Redesigning a minibinder for a CRM domain-containing protein

The target is a CRM domain-containing protein from Leptotrichiaceae, possibly a single domain of it.

Target sequence: MNSKERNFLRKRAHGLEPVVRVGKEGLTDMVIESIKSYIEKNELMKVKLLQNSLEDVNIELINEIETKAKCFFVGSVGKVMIFFKEKRDKNKLGEITKEFIEFKKKWREINE

Starting binder: SRLRQYIQILRSFRKAARDPRITKREILNAIDKYLDLLDQFGSGPLQRKVRAFLAETKRVIRAQKGDAWRRALKRFLAQGDALLREVERALARQ

Predicted complex (target, then binder):
């Protein structure tokens, strides 16, 4: 996912509320499963580090979420991270996946 | 600390660059991710060095045709290791 694609999804995420919160216990199995389950259905989500977390947003945290929840980092603002997962089933595409696919097609046509 | 975040980014770059299965698109996407995070960590001489390194790596890799980008990535891996040692030394002085 390149910078233009991330910016498109970041704008689309504007106004979403964090649905998973990470506290002092960090990325427990329950937290990872919550992220994985939510993003599979809803495609785009915010994950918030609570103030009692011992870490700020960092690359190791992002990489762990991407790997374990099988999703892609879109961006962050303060303690809030944004993740995206394209729906793979063409018959069950969500609105965000449809918009992202159209954005990618338009971008390729301009730059090819 | 900010120095620890730069170290984490450079170590993540090293791990990605050493992965024999990584594709050109994947390494370019990883570099874009690192640049986005760096822009959130503020500014300073070491931040600017890390940012310049990642930006130049992206520029050169993207311009390569065929498989030439893999040889270029190996050269940048060596430069990244040197920069990582510089930031690690700076952290040790704190």
């Amino acid at each position: 996912m390149n910078s233009k694609e991330r910016n498109f999804l970041r704008k689309r995420a504007h106004g979403l509320e964090p649905v998973v919160r990470v506290g002092k216990e960090g990325l427990t199995d329950m937290v990872i499963e919550s992220i994985k389950s939510y993003i599979e259905k809803n495609e785009l989500m915010k994950v918030k580090l609570l103030q009692n977390s011992l870490e700020d947003v960092n690359i190791e945290l992002i990489n762990e979420i991407e790997t374990k929840a099988k999703c892609f980092f879109v961006g962050s603002v303060g303690k809030v991270m944004i993740f995206f997962k394209e729906k793979r089933d063409k018959n069950k595409l969500g609105e965000i996946t449809k918009e992202f696919i159209e954005f990618k097609k338009k971008w390729r046509e301009i730059n090819e | 600390s900010r120095l620890r975040q730069y170290i984490q980014i450079l170590r993540s770059f090293r791990k990605a660059a050493r992965d024999p299965r990584i594709t050109k698109r994947e390494i370019l996407n990883a570099i874009d991710k690192y640049l986005d995070l760096l822009d959130q960590f503020g500014s300073g001489p070491l931040q600017r060095k890390v940012r310049a390194f990642l930006a130049e790596t992206k520029r050169v890799i993207r311009a390569q045709k065929g498989d030439a980008w893999r040889r270029a990535l190996k050269r940048f891996l060596a430069q990244g290791d040197a920069l990582l040692r510089e930031v690690e030394r700076a952290l040790a002085r704190q």

However plausible they seem, all structures and binding effects here are computed, not measured.

Problem, round 1. The starting binder is the first baseline. Its Q5 grazes target D56 and V57, N29 packs and hydrogen-bonds against target M1, D36 has no steady contact, and L37 rests on target I59 and I62. Are the replacements Q5->V, N29->Q, D36->E and L37->Q together likely to strengthen binding?

Solution. No, they probably weaken it greatly, and no reliable pose emerges. A polar glutamine may suit the two greasy isoleucines poorly, but any of the replacements could contribute.

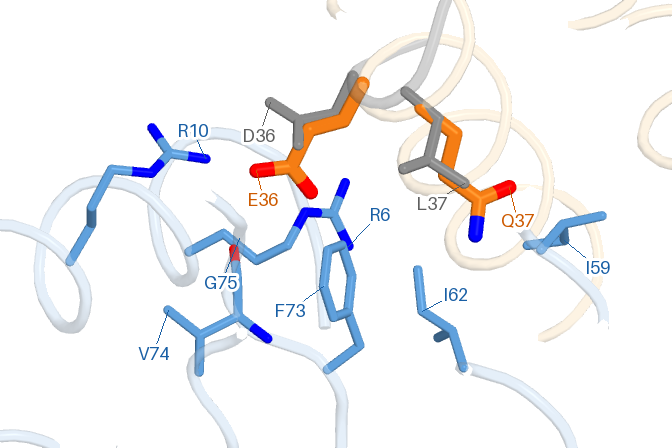
D36->E and L37->Q are overlaid on the earlier pose near target R6, I59 and I62, with old side chains gray, new ones orange and target residues blue. The close-ups each come from a single predicted structure, whose polar contacts are dashed; the description keeps to bonds found in a majority of the models.

Problem, round 2. Binder Q8 lies against target N58 and E60. Binder K33 packs against target I59 and F73, hydrogen-bonds to N63 and forms a salt bridge with E66. Assume Q8->E, N29->A, K33->E and L37->M were introduced. Is binding predicted to drop?

Solution. Yes, it is predicted to drop sharply, leaving the binder's placement uncertain. The new glutamates would face target E60 and E66, so charge repulsion is a reasonable suspect, though it is not tested alone.

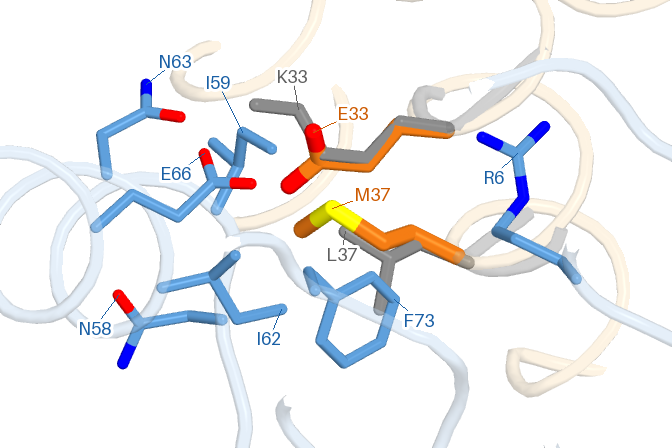
K33->E and L37->M are overlaid on the earlier pose near target I59, I62 and E66.

Problem, round 3. Binder R18, on the first helix, makes no lasting contact with the target. Weaker or stronger in prediction: the binder with R18->K?

Solution. Neither: predicted binding is about the same. Lysine keeps the positive charge and also stays clear of the target, which probably explains the indifference.

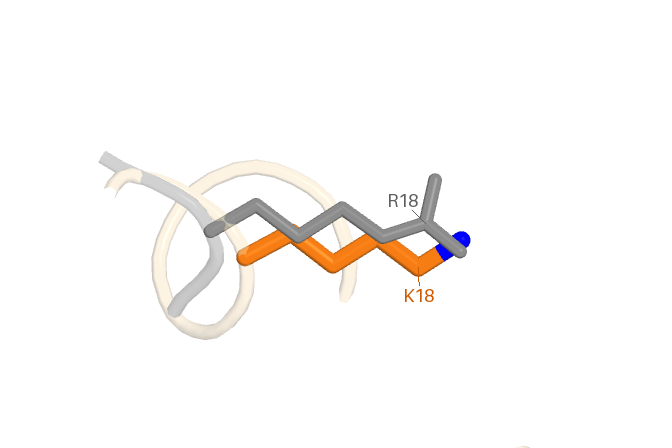
R18->K is shown with no target residue close enough to draw.

Problem, round 4. Beside binder Q8, which touches target N58 and E60, I9 leans on target I59. Is the variant with Q8->M and I9->W predicted to bind more tightly than the baseline?

Solution. No; predicted binding is much weaker, with no dependable pose. Tryptophan is hydrophobic like isoleucine but far bulkier, and it may not fit beside target I59. The methionine's share is unknown.

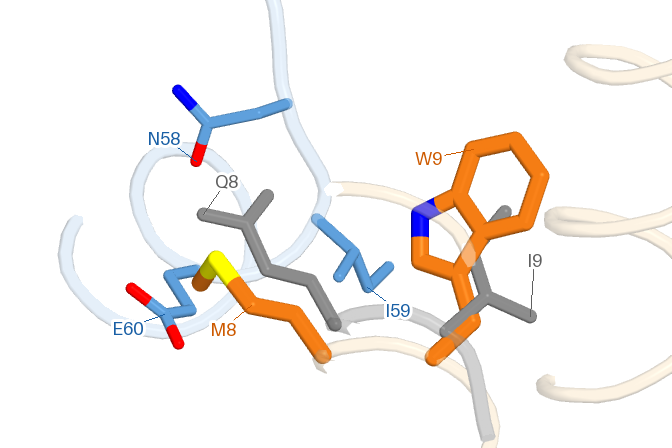
Q8->M and I9->W are overlaid on the earlier pose near target N58, I59 and E60.

Problem, round 5. Binder D32, on the second helix, only brushes target N2, S3 and R6. Does D32->S do anything to predicted binding at all?

Solution. Not really, it is predicted to be neutral. The serine's backbone hydrogen-bonds to target R6, but the acidic side chain is gone. Either these changes offset each other or this peripheral contact matters little.

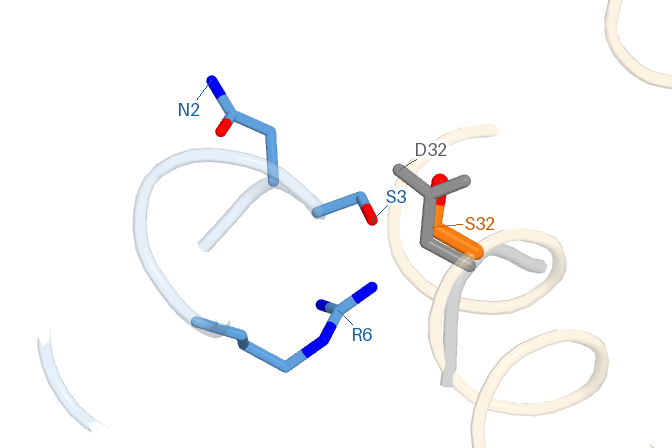
D32->S is shown beside target N2, S3 and R6.

Problem, round 6. Binder S12 sits against target I59 and hydrogen-bonds to N63. Is S12->G likely to strengthen binding?

Solution. No, it is probably neutral. Glycine loses steady contact with the target. Elsewhere in the binder, Q5 takes over from Q8 against target N58, and K33 stops packing on target I59. The serine's contacts appear dispensable.

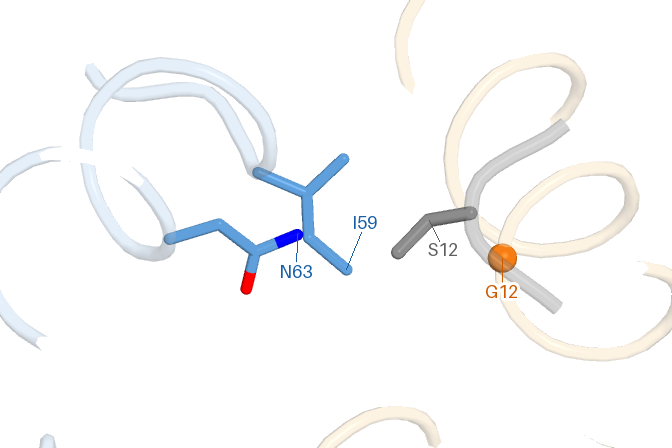
S12->G is shown beside target I59 and N63.

Problem, round 7. Binder N29 rests against target M1 and hydrogen-bonds to its backbone. Assume N29->K were introduced. Is binding predicted to drop?

Solution. Yes, it is predicted to drop plainly, and the pose becomes unreliable. A long, positive side chain may be unwelcome near the target's amino terminus and R6, which also carry positive charge.

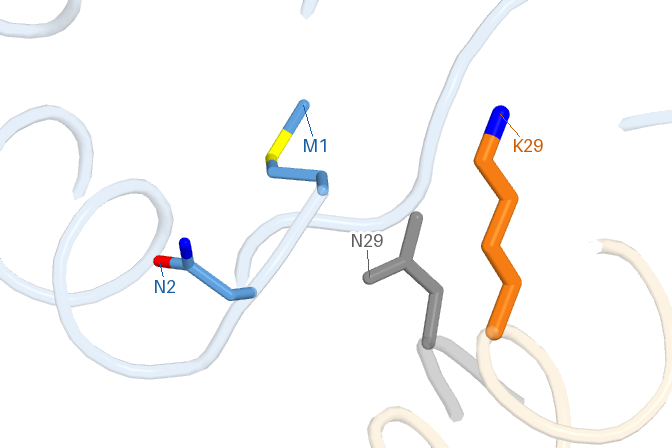
N29->K is shown beside target M1 and N2.

Problem, round 8. Binder I9, Y34 and L37 all meet target I59, while N29 meets target M1. Weaker or stronger in prediction: the binder with I9->W, N29->F, Y34->W and L37->W?

Solution. Much weaker, by prediction, and no convincing complex forms. Several tryptophans around the same isoleucine probably overcrowd it. Both variants containing I9->W have fared badly, although neither isolates it.

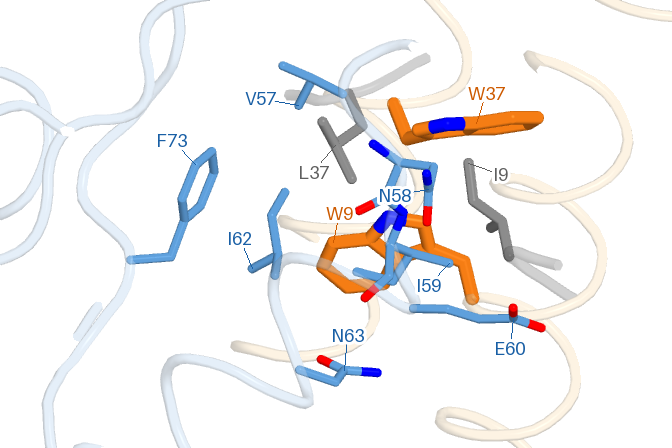
L37->W and I9->W are overlaid on the earlier pose near target V57, I59 and I62.

Problem, round 9. Binder Q8 touches target N58 and E60, and S12 touches target I59 and N63. Is the variant with Q8->Y and S12->N predicted to bind more tightly than the baseline?

Solution. No, predicted binding is essentially unchanged. Tyrosine lies against the same residues as glutamine, and asparagine keeps both the packing and the hydrogen bond of serine. Position 8 seems to have room for a ring without profiting from it.

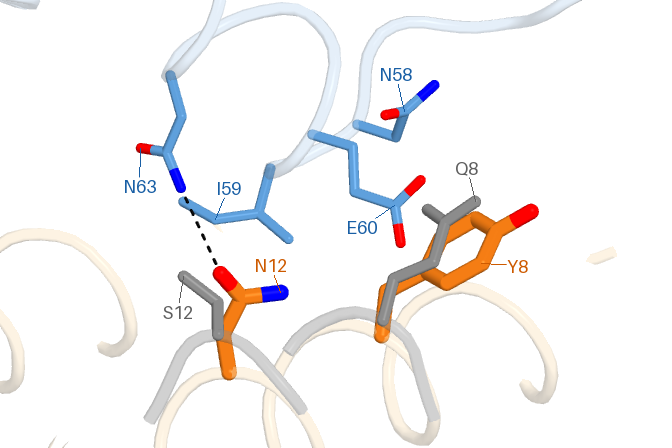
Q8->Y and S12->N are shown beside target N58, I59, E60 and N63.

Problem, round 10. Binder S12 offers its hydroxyl group to target N63 while touching I59. Does S12->A do anything to predicted binding at all?

Solution. Not really, the prediction stays level. Alanine keeps the contact with target I59 but gives up the hydrogen bond, and binder Q5 settles against target N58. With glycine and asparagine also tolerated, that bond seems worth little.

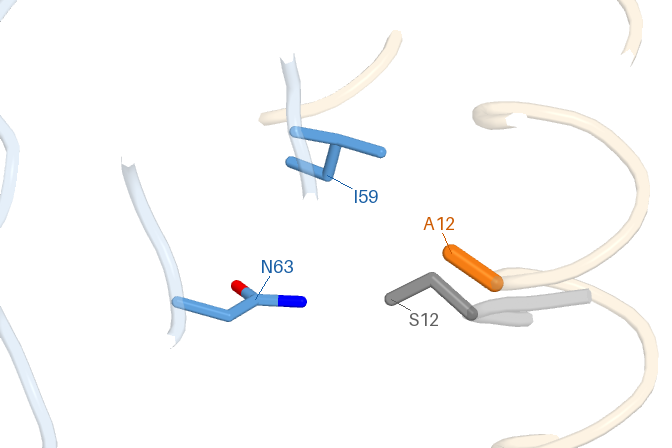
S12->A is shown beside target I59 and N63.

Problem, round 11. Binder Q40 packs against target S76, on a strand, and hydrogen-bonds to its side chain and backbone. Binder F41 skims target V57. Are Q40->G and F41->L together likely to strengthen binding?

Solution. Yes, likely by a large margin, and this pair enters the baseline. G40 makes a backbone-to-backbone hydrogen bond with target G78, while L41 has no steady contact. Binder Q5, D32 and K33 gain packing against target D56, R6 and I62 respectively, and binder S12 loses its bond to target N63. Shedding bulk may let the helix settle closer, though the credit belongs to the pair.

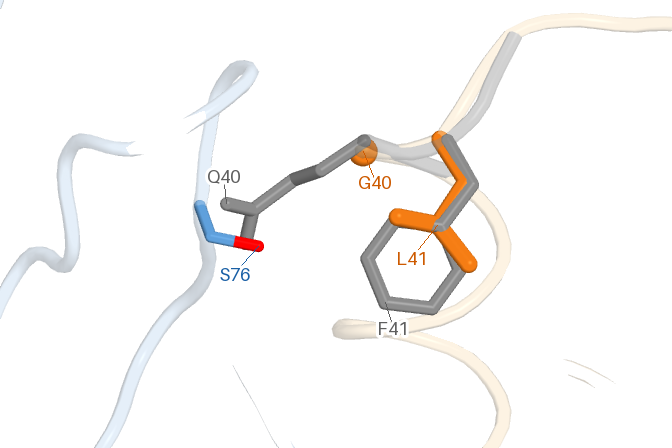
Q40->G and F41->L are shown near target S76, with the old binder laid onto the new pose.

Problem, round 12. In the new baseline, binder D36 packs against target R6 and F73 and forms salt bridges with R6 and R10. Assume D36->G were introduced. Is binding predicted to drop?

Solution. No, it is predicted to stay level. Glycine only grazes target R10, F73, G75 and S76. Binder D32 loses its packing and salt bridge with target R6, while binder K58 gains a hydrogen bond to target S3. The salt bridges apparently bring little net benefit, perhaps because water competes for the charges.

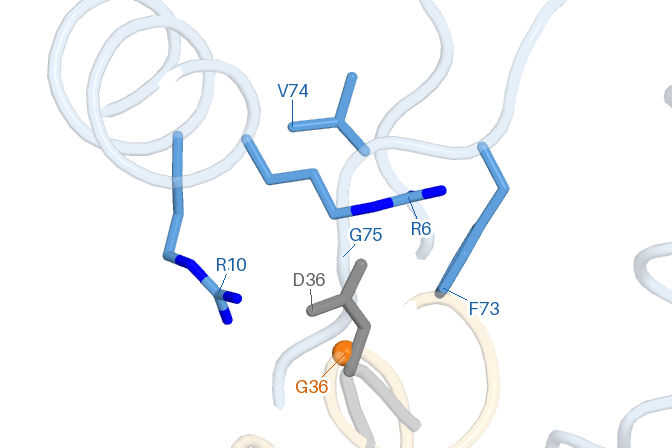
D36->G is shown beside target R6, R10 and F73.

Problem, round 13. Binder Q5 packs against target D56 and hydrogen-bonds to the backbone of V57. Binder K33 runs along target I59, I62 and F73 and bonds with N63 and E66. Weaker or stronger in prediction: the binder with Q5->L and K33->D?

Solution. Far weaker, as computed, with no trustworthy pose. Leucine's side chain cannot hydrogen-bond, and aspartate is short and would repel target E66. Either could matter, but the result echoes round 2, which also put an acid at position 33.

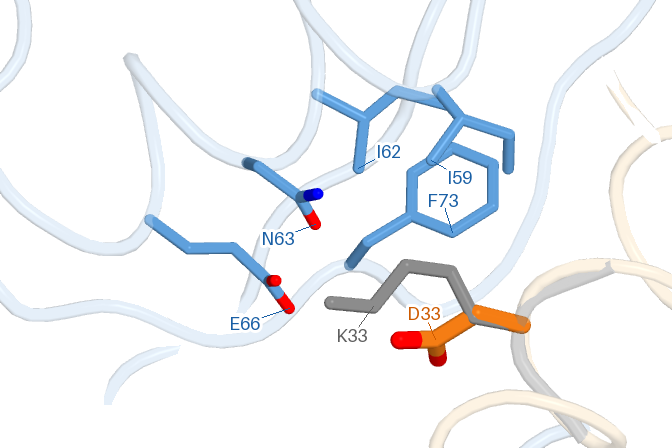
K33->D is overlaid on the earlier pose near target I59, N63, E66 and F73.

Problem, round 14. Binder S1 hydrogen-bonds to target D56, and L37 nestles among target V57, N58, I59 and I62. Is the variant with S1->D and L37->V predicted to bind more tightly than the baseline?

Solution. No; predicted binding is much weaker. D1 loses contact, and V37 reaches only target I59. Binder Q5 and S12 lose packing, binder D36 shifts from target R6 toward G75 and S76, and binder N29 bonds to the backbone of target M1. Repulsion between D1 and target D56, reduced packing at position 37, or both may be responsible.

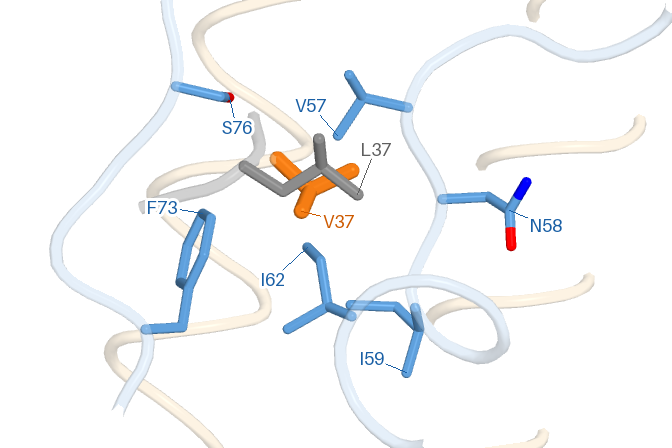
L37->V is shown beside target V57, N58, I59 and I62.

Problem, round 15. Binder D36 still lies on target R6 and F73, with its charge paired to R6 and R10. Does D36->A do anything to predicted binding at all?

Solution. Yes, it plainly strengthens predicted binding and joins the baseline. Alanine keeps the packing against target R6 and F73, although its position's salt bridges vanish and binder D32 lets go of target R6. A methyl group probably suits the aromatic ring better than a partly buried charge. It also offers packing and helix stability that glycine lacks, which could explain the difference from round 12.

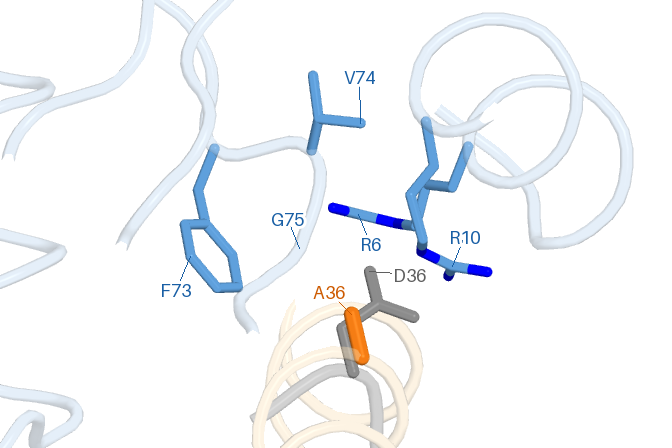
D36->A is shown beside target R6, R10 and F73.

Problem, round 16. Binder L3, I27 and D39 have no steady target contacts, while G40 bonds to the backbone of target G78. Are L3->A, I27->L, D39->E and G40->M together likely to strengthen binding?

Solution. No, they probably weaken it severely. The first three positions remain out of contact. M40 packs against target V57 and S76, but the backbone bond is gone, and binder Q5 and A36 lose packing on target D56 and F73. Methionine may prop the helix away, though the other replacements could disturb the binder's own fold.

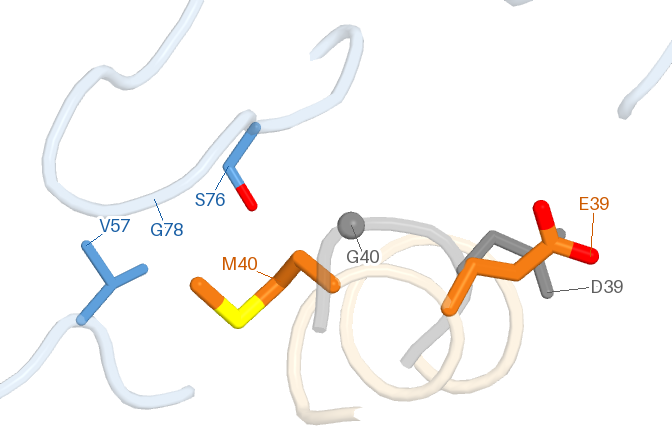
G40->M and D39->E are shown near target V57, S76 and G78.

Problem, round 17. Binder Q8 rests on target N58, N29 now just brushes target M1, and R18 and S43 have no steady contact. Assume Q8->G, R18->K, N29->D and S43->R were introduced. Is binding predicted to drop?

Solution. No, it is predicted to rise clearly, and all four replacements enter the baseline. G8 grazes target I59 and E60, D29 grazes target M1, N2 and R6, and K18 and R43 stay out of contact. Binder D32 now packs against target N2 and S3 and bonds to the S3 backbone, while binder Q5, K33 and A36 each lose some packing. An acid at position 29 may suit the positive surroundings where lysine fared poorly, but no single replacement can claim the gain.

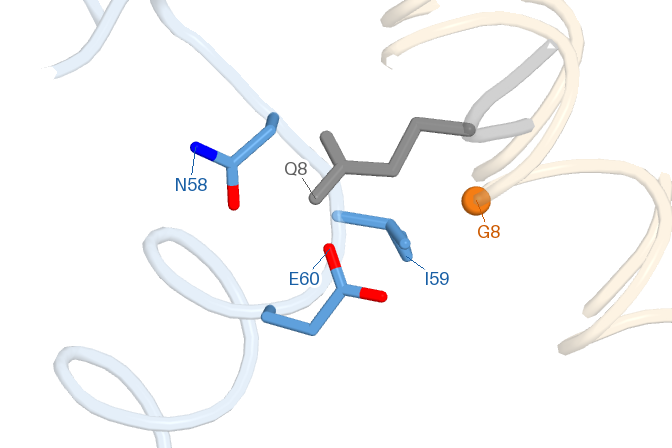
Q8->G is shown beside target N58, I59 and E60.

Problem, round 18. Binder L37 now touches target V57, N58, I59, I62 and F73. Weaker or stronger in prediction: the binder with L37->T?

Solution. Neither: the prediction is about level, and leucine stays. Threonine packs only against target I62, so the contacts do not explain this tolerance. Since threonine resembles valine in shape, the result also cautions against blaming round 14 on L37->V alone.

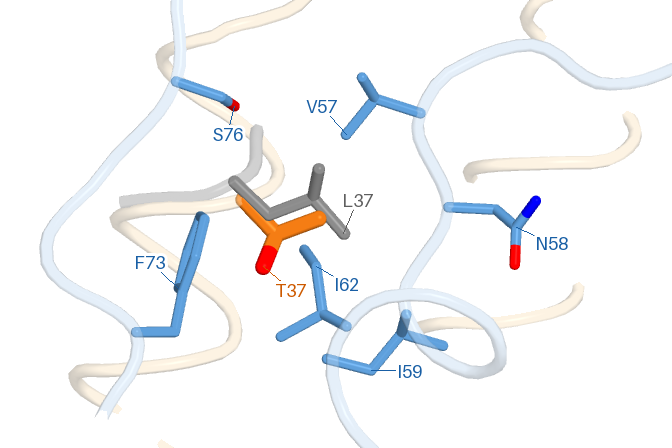
L37->T is shown beside target V57, I59, I62 and F73.

Problem, round 19. Binder D32 holds target N2 and S3. Binder K33 packs against target R6, I59 and F73 and bonds with N63 and E66. Is the variant with D32->P and K33->H predicted to bind more tightly than the baseline?

Solution. No; predicted binding is far weaker. P32 only brushes target M1 and R6. H33 packs against target E66 and F73 and hydrogen-bonds to E66, but lacks the salt bridge and the link to N63. Binder A36 gains target F73 as L37 loses it, and G40 loses its backbone bond. Proline may distort the helix, and histidine lacks lysine's reach and dependable charge.

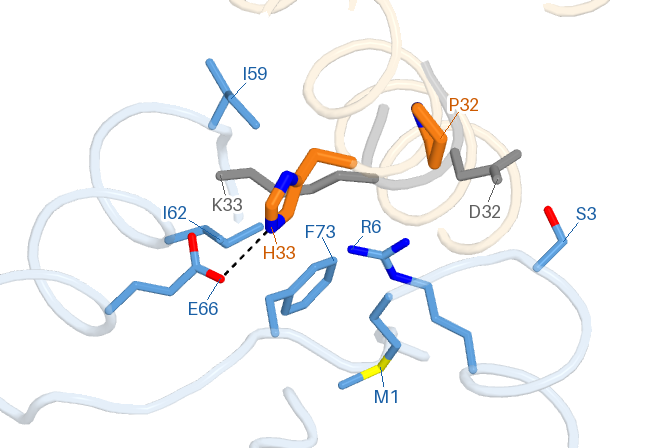
K33->H and D32->P are shown near target S3, R6, E66 and F73.

The best design is the baseline from round 17, carrying Q8->G, R18->K, N29->D, D36->A, Q40->G, F41->L and S43->R. It has a confidently modelled interface and is predicted to bind far better than the start.

Final binder: SRLRQYIGILRSFRKAAKDPRITKREILDAIDKYLALLDGLGRGPLQRKVRAFLAETKRVIRAQKGDAWRRALKRFLAQGDALLREVERALARQ

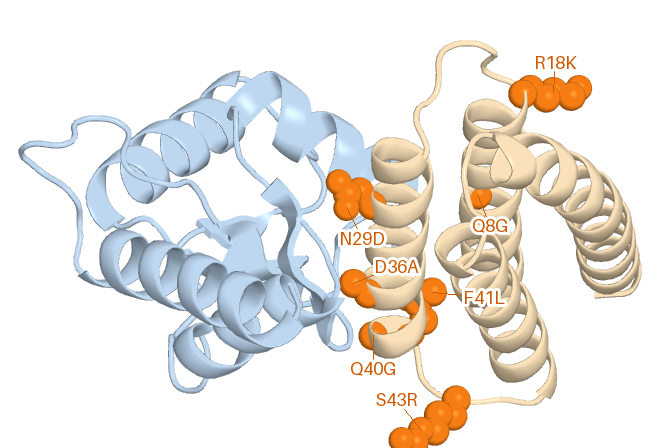
The whole final complex is shown with the target pale blue, the binder pale orange and side chains that differ from the start as orange spheres.

The predictions favor a binder whose second helix covers the target's hydrophobic patch of I59, I62 and F73. Binder K33 supplies a long, positive side chain that crosses this patch to reach target N63 and E66; every variant replacing it fares badly, though always with other changes. Binder Y34 and S12 pack against target I59, and L37 spans the patch, although threonine is tolerated there and position 12 accepts several small residues.

Small side chains are favored further along the second helix: alanine at 36, and glycine at 40, introduced with L41, whose backbone bonds to target G78. At the edges, polar binder residues provide hydrogen bonds, Q5 to the backbone of target V57 and D32 and K58 to target S3.

The predictions argue against lysine at binder position 29. Less certainly, because the evidence comes from combined replacements, they disfavor acids facing target D56, E60 or E66, tryptophans crowding target I59, proline at binder position 32 and a bulky side chain at 40.